Side-chain recognition between a minibinder and MutT

The target is the 8-oxo-dGTP pyrophosphatase MutT, a NUDIX family protein from Acetobacteraceae.

Target sequence: MPDGMMLGGGTPAGELRRQCAAVPLLGAAGDLRVVLVTSRETRRWVVPKGWVEPGEAPHVSAAREAFEEAGLEGEAEADPLGIYAYDKRKANGVLLPCEVLVFRYRVNRLLSEWPERHQRERRLFRPEAAAALVLEPDLARLLRSLATG

Starting minibinder sequence: MSDEERIEILLALIKIIMEGGDKKLKEKLIKIIREIMREMDDDQLDELIIRFGKENPDSSVLQAVFRN

Co-folded model of the target and the binder:
Amino acid sequence: MPDGMMLGGGTPAGELRRQCAAVPLLGAAGDLRVVLVTSRETRRWVVPKGWVEPGEAPHVSAAREAFEEAGLEGEAEADPLGIYAYDKRKANGVLLPCEVLVFRYRVNRLLSEWPERHQRERRLFRPEAAAALVLEPDLARLLRSLATG
Amino acid sequence: MSDEERIEILLALIKIIMEGGDKKLKEKLIKIIREIMREMDDDQLDELIIRFGKENPDSSVLQAVFRN
């Protein structure tokens, strides 16, 4: 198989192949809104996520994905909110389990133009609604924890 | 139709889809649900999602209904 398709198996996970996600939040405690976007291929409601860039702290990578995918300006907290898993579909159809390190992200501004604006929908949800929509159980648990406080 | 009545009707229709049955009927019900949802604002849609999620932890039906 091509080297790029052998993620995790033959390559130590180190800092090079980790995924990270932002849970973008607006509002005050007790009245938060979560920003979700649709995935490009399956059009499912997800959090912004991507690979951790080599030499970059994971929460910094998550903030970059929040800008690129969801058109957000803001700051990611360095302490992770948690972790969730999903199966990533590879080009050859193989499903690879991936872990995603998740960070709270405080939204300062919603942009009207951004890199993936035409590829994704963006919507605000209450945390309880976001938790009910996402398919990954651990992500749903993390989102639900924000509703209670 | 009141906001509460609309949500109650949608919850009932979604429950019918979940109980199984004819695929053609499910497709018709999804179309009807989406038509009703077009009249709802974001707060009403969040309330629908939350109430359904409390009764049904499987989000795949919600994802299908809320996908554009």

All structures and binding outcomes described here are computational predictions, and none comes from an experiment.

The first design carries E47V, in the binder's third helix, where the glutamate forms a salt bridge with target R126. Compared with the starting sequence, which is the reference until a better design replaces it, the mutation is predicted to be harmful. V47 finds no steady partner, and binder Q63 and F66 lose their packing against target L135 and L133, respectively. A short, uncharged side chain probably cannot make up for the lost pairing with arginine.

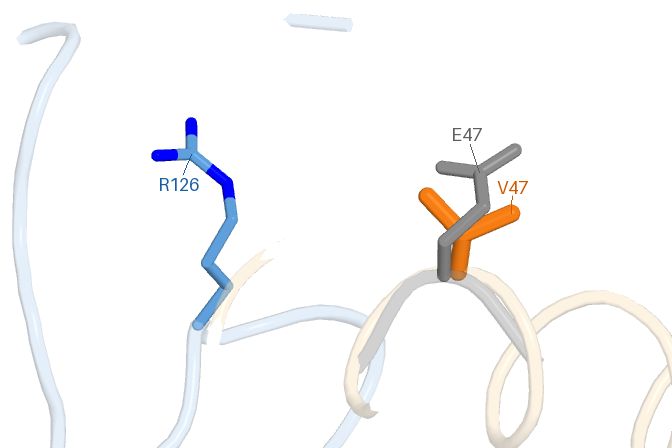
E47V is shown beside target R126, with the old side chain in gray, the new one in orange and the target in blue. Only one of the repeated predictions is pictured each time, with dashes for its possible hydrogen bonds; a bond that most other predictions lack is treated as absent in the text.

Q63N shortens an amide in the binder's fourth helix. The glutamine lies against target R44, L133 and L135 and hydrogen-bonds to the backbone of W45 and L133. This change is computed to be favorable, and the design becomes the reference. N63 keeps those hydrogen bonds and the R44 contact while giving up the leucine packing. Binder R67 gains a bond to the backbone of target R43, and binder S59 switches its backbone partner from target V134 to L133. The shorter amide may let neighboring residues settle closer to the target's main chain.

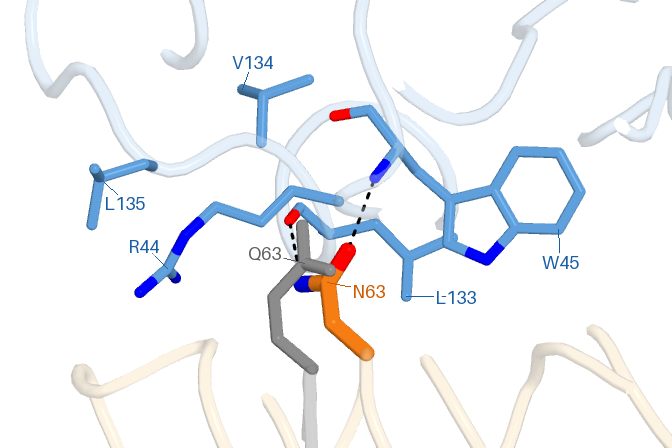
Q63N is shown with target R44, W45, L133, V134 and L135.

In the third helix, D42F replaces an aspartate that forms a salt bridge with target R123. The computed effect is unfavorable, so the reference stands. F42 makes no lasting contact with the target. In these surroundings, the ring apparently costs a charge pair and offers nothing in exchange.

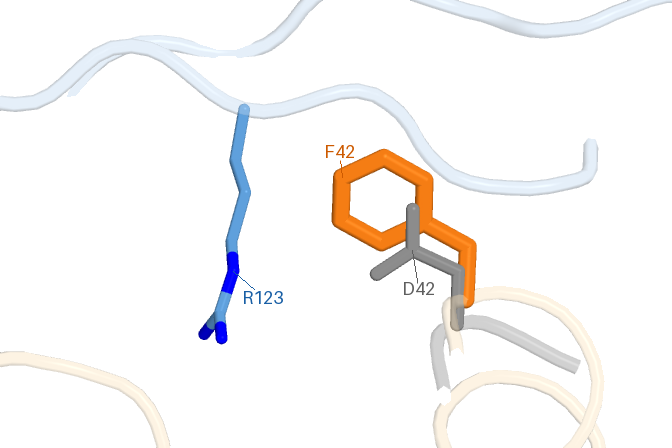
D42F is shown with target R123.

G53L adds a side chain farther along the third helix, where the glycine only grazes target A132. The mutation is predicted to be very harmful. No reliable bound arrangement emerges, so the leucine's contacts cannot be described. One possibility is that a bulky, wholly nonpolar group fits poorly this close to the target's helix.

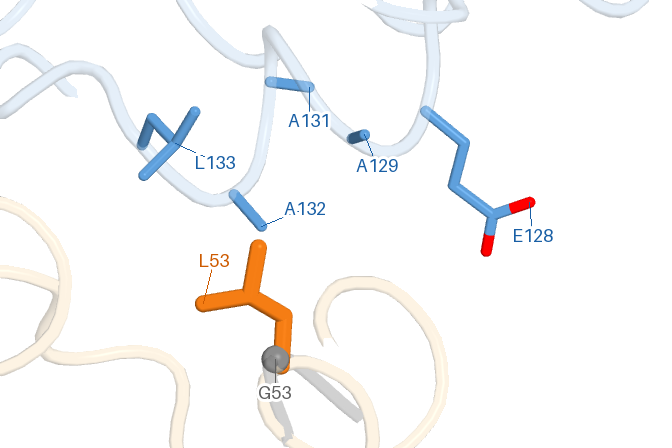
G53L is laid onto the reference's pose, near target E128, A129, A131, A132 and L133.

L45I/R67F alters the third helix and the binder's C-terminal loop together. L45 makes marginal contact with target R123, while R67 rests against target R43, despite their like charges, and hydrogen-bonds to its backbone. The pair is computed to be unfavorable. I45 remains at the fringe of R123, and F67 lies against target W45 instead of R43. Hydrogen bonds also disappear between binder S59 and target L133, binder F66 and target W45, and binder N68 and target E121. A loosened terminal loop is a plausible cause, although the effects of the two mutations cannot be separated.

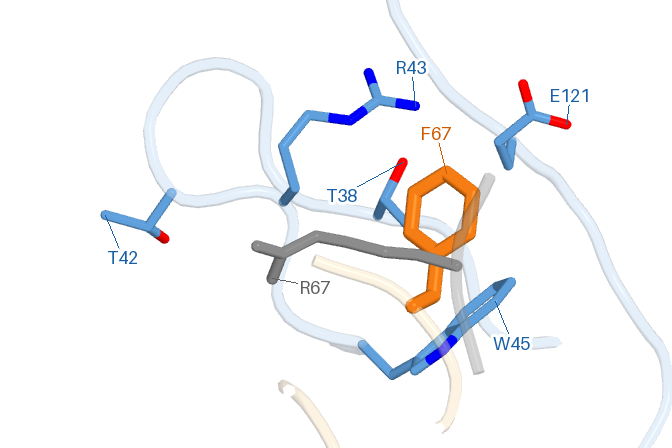
R67F is shown with target T38, T42, R43, W45 and E121.

R67Q changes only that arginine, the partner of target R43, to a neutral amide. It too is predicted to be harmful. Q67 bonds to the backbone of target T42, and binder S59, F66 and N68 lose the same hydrogen bonds as in the preceding design. Arginine's reach and hydrogen bonding seem to be worth more here than relief from the nearby positive charge.

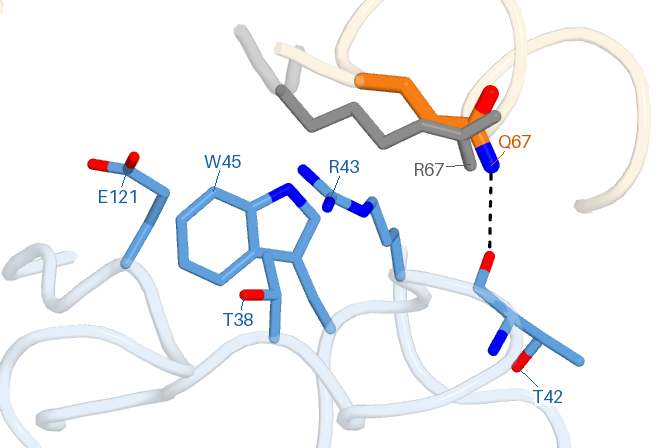
R67Q is shown with target T38, T42, R43, W45 and E121.

S59P, in the fourth helix, removes a serine that touches target L133 and hydrogen-bonds to its backbone. The mutation is predicted to be helpful and joins Q63N in the reference. P59 sits against target L133, V134 and L135, although binder R67 loses its bond to the backbone of target R43. The nonpolar ring probably suits this hydrophobic stretch, and proline's rigidity is generally easy to accommodate near the start of a helix.

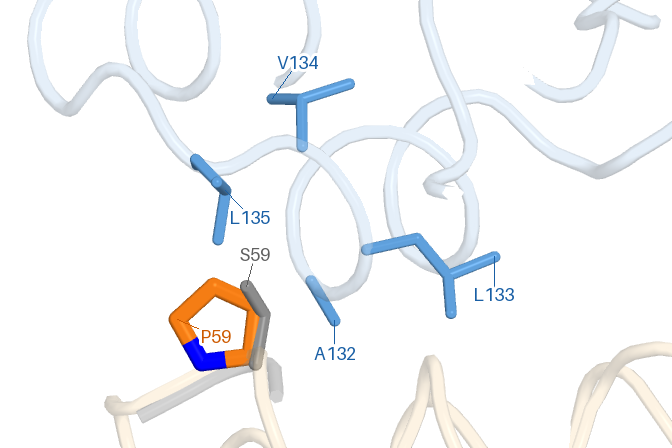
S59P is shown with target A132, L133, V134 and L135.

P59N/N68L exchanges that proline, with its contacts along target L133 to L135, and the binder's last residue. N68 touches and hydrogen-bonds to target E121, and its backbone bonds to target R43 and E121. Together the mutations are computed to be strongly unfavorable. N59 bonds to the backbone of target A132 and V134, but L68 has no stable contact, and binder N63 no longer lies against target R44. The loss may come from the missing hydrophobic packing, the released chain end, or both.

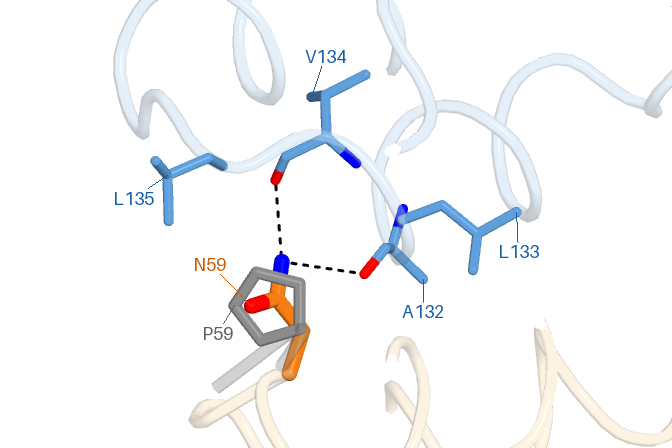
P59N is shown with target A132, L133, V134 and L135.

G53R places a long, charged side chain where the binder's glycine lightly brushes target A132. The predicted effect is very harmful. R53 lies against A132 and bonds to its backbone, and binder N63 gains packing with target W45. However, binder L45 and P59 lose their packing against target R123 and V134, respectively, and the backbone of binder F66 loses its bond to target W45. Accommodating so large a residue may shift the binder enough to disturb distant contacts.

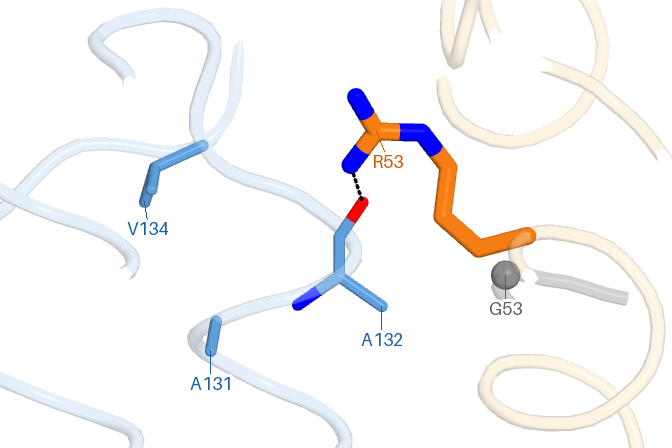
G53R is shown with target A131, A132 and V134.

E47D/I50T shortens two side chains on neighboring turns of the third helix. E47 forms the salt bridge with target R126, and I50 covers target E128 and A129. This design is computed to be highly unfavorable. D47 scarcely reaches R126, and T50 retains E128 but loses A129. Aspartate appears too short to make use of its charge, and threonine offers less nonpolar surface than isoleucine, though the share due to each is unknown.

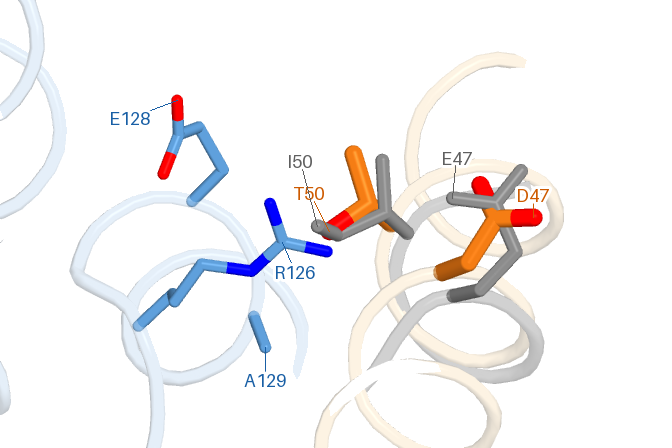
E47D/I50T is shown with target R126, E128 and A129.

G53N puts a small amide in place of the glycine that skims target A132. The mutation is predicted to be helpful, and the reference now carries G53N/S59P/Q63N. N53 nestles against A132, and binder R67 recovers its bond to the backbone of target R43. Meanwhile, binder E47 loses its salt bridge with target R126, and binder P59 loses target L133 and V134, so the contacts alone do not fully explain the gain. A compact polar residue may fill this space without the difficulties of nonpolar leucine or long arginine.

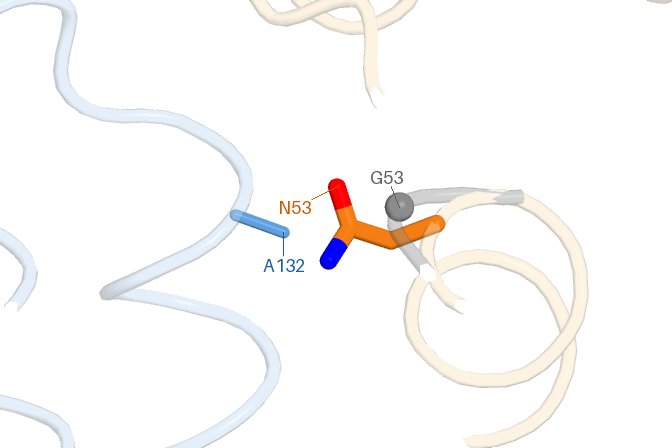
G53N is shown with target A132.

F66M, in the terminal loop, changes a residue whose backbone hydrogen-bonds to target W45. The result is computed to be unfavorable. M66 preserves that bond and even adds packing against target L133, which leaves the outcome unexplained by the contacts. The stiffer aromatic side chain might help shape the binder's own loop.

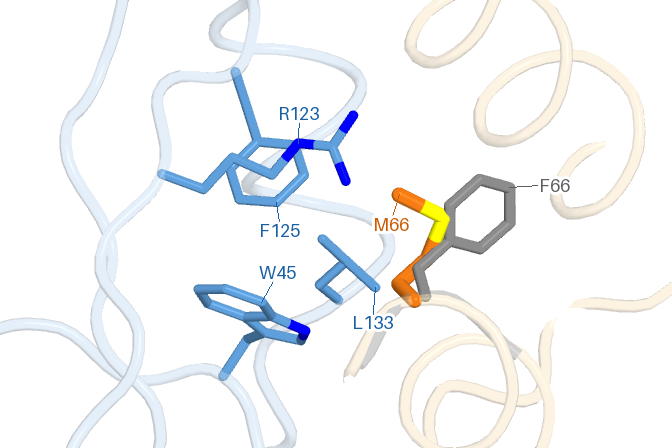
F66M is shown with target W45, R123, F125 and L133.

I49A trims a third-helix isoleucine that sits against target F125 and A129. This mutation is predicted to be very harmful. A49 reaches only A129, and the backbone of binder F66 loses its bond to target W45. New packing of binder P59 and L62 against target L133, and of binder N63 against target W45, does not compensate. Alanine probably leaves a gap over the ring of F125, in the hydrophobic part of the interface.

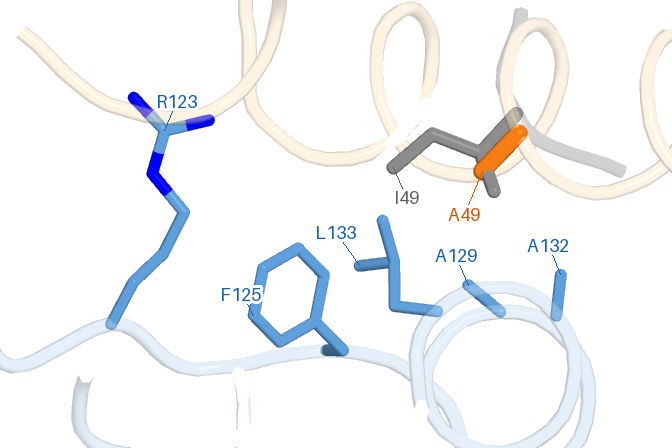
I49A is shown with target R123, F125, A129, A132 and L133.

D42F/L45Q changes two third-helix residues facing target R123. In the current reference, D42 has only a glancing contact with this arginine, while L45 lies against it. The combination is computed to be favorable, and both mutations are carried forward. F42 now rests on R123, and Q45 hydrogen-bonds to it. Binder D46 and E47 regain salt bridges with target R123 and R126, respectively, and binder R67 adds packing against target W45.

The contrast with D42F alone shows how much a mutation can depend on its setting. Glutamine may hold the arginine where the ring can meet it, and this time the aspartate has no salt bridge to forfeit. Because the reference has changed and L45Q is not tried alone, the predicted gain can be assigned only to the pair.

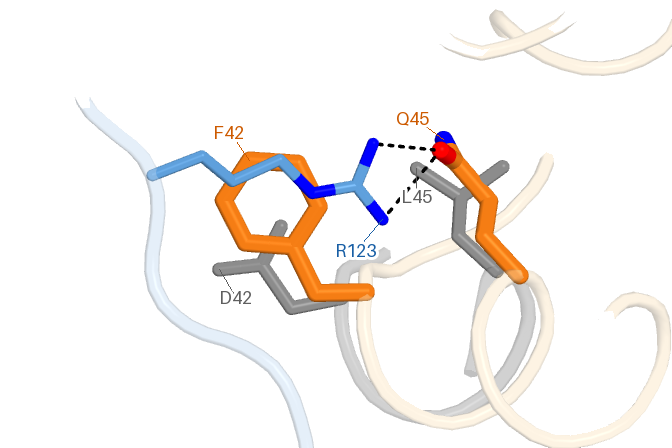
D42F/L45Q is shown with target R123.

I50Y introduces an aromatic ring where the binder's isoleucine contacts target E128 and A129. The change is predicted to be severely harmful, and the binder can no longer be placed on the target with confidence. Tyrosine is probably too large for this close approach between helices. Along with the threonine-containing design, this suggests a preference for a medium-sized nonpolar residue.

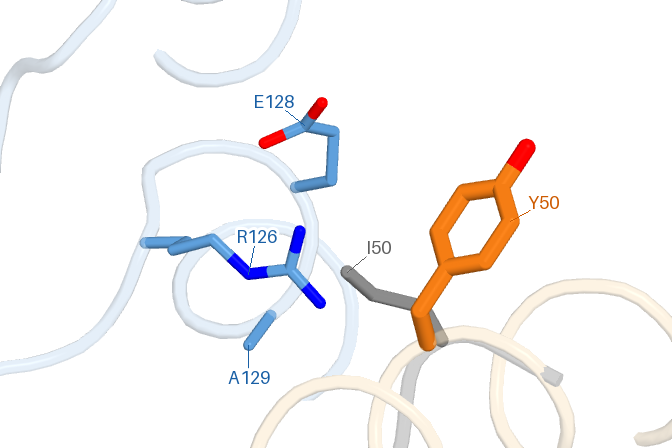
I50Y is laid onto the reference's pose, near target R126, E128 and A129.

L62A cuts back a fourth-helix leucine that leans on target A132. Its computed effect is strongly unfavorable. A62 only brushes target A132 and L133. In the terminal loop, binder R67 loses its bond to target R43 and its packing against target W45, and the backbone of binder N68 loses its bond to target E121. Gains elsewhere, including contacts of binder I49 and F66 with target L133, fall short. The leucine may act as a support that positions the fourth helix and the loop beyond it.

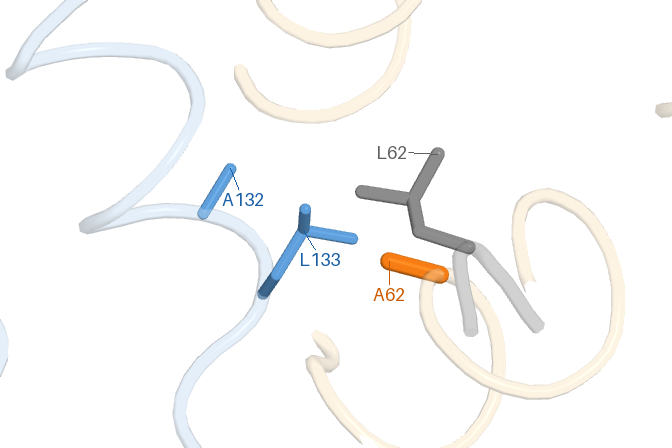
L62A is shown with target A132 and L133.

The best design overall carries D42F/L45Q/G53N/S59P/Q63N. It is predicted to bind far better than the starting minibinder, and its interface is modelled with confidence.

Final sequence: MSDEERIEILLALIKIIMEGGDKKLKEKLIKIIREIMREMDFDQQDELIIRFNKENPDPSVLNAVFRN

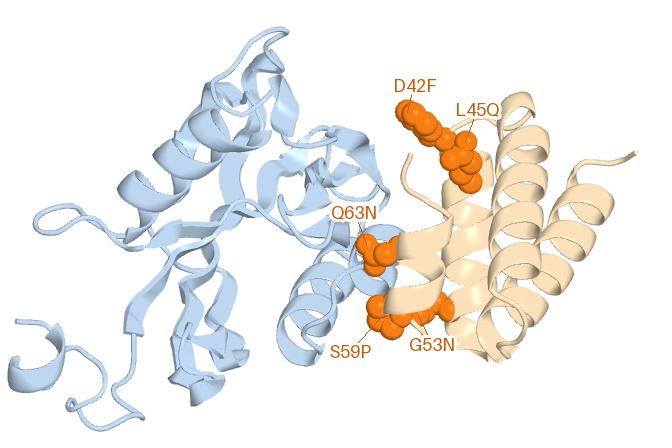
The final complex is shown with the target in pale blue, the binder in pale orange and the side chains that differ from the start as orange spheres.

Against this target, the predictions favor a closely fitted hydrophobic center with polar contacts on either side. In the center, binder I49 covers target F125 and A129, binder I50 meets target E128 and A129, and binder L62 rests on target A132. Medium-sized aliphatic side chains appear to suit all of these positions. Nearby, the favored binder residues are a compact amide at position 53, against target A132, and proline at 59, against target L135.

On one side, the predictions favor acids at binder positions 46 and 47 that can reach target R123 and R126, with binder F42 and Q45 together engaging R123. On the other, they favor hydrogen bonds, many to the target's main chain: binder N63 to target W45 and L133, binder R67 to target R43, and binder N68 to target R43 and E121. Phenylalanine is preferred to methionine at binder position 66.

The predictions argue against reducing binder I49 or L62 to alanine, placing tyrosine at 50, or placing leucine or arginine at 53. They also disfavor designs that give up the glutamate at 47 or the polar anchors at 67 and 68. A new local contact is a poor guide on its own, since several designs gain one, lose others across the interface and are computed to be unfavorable.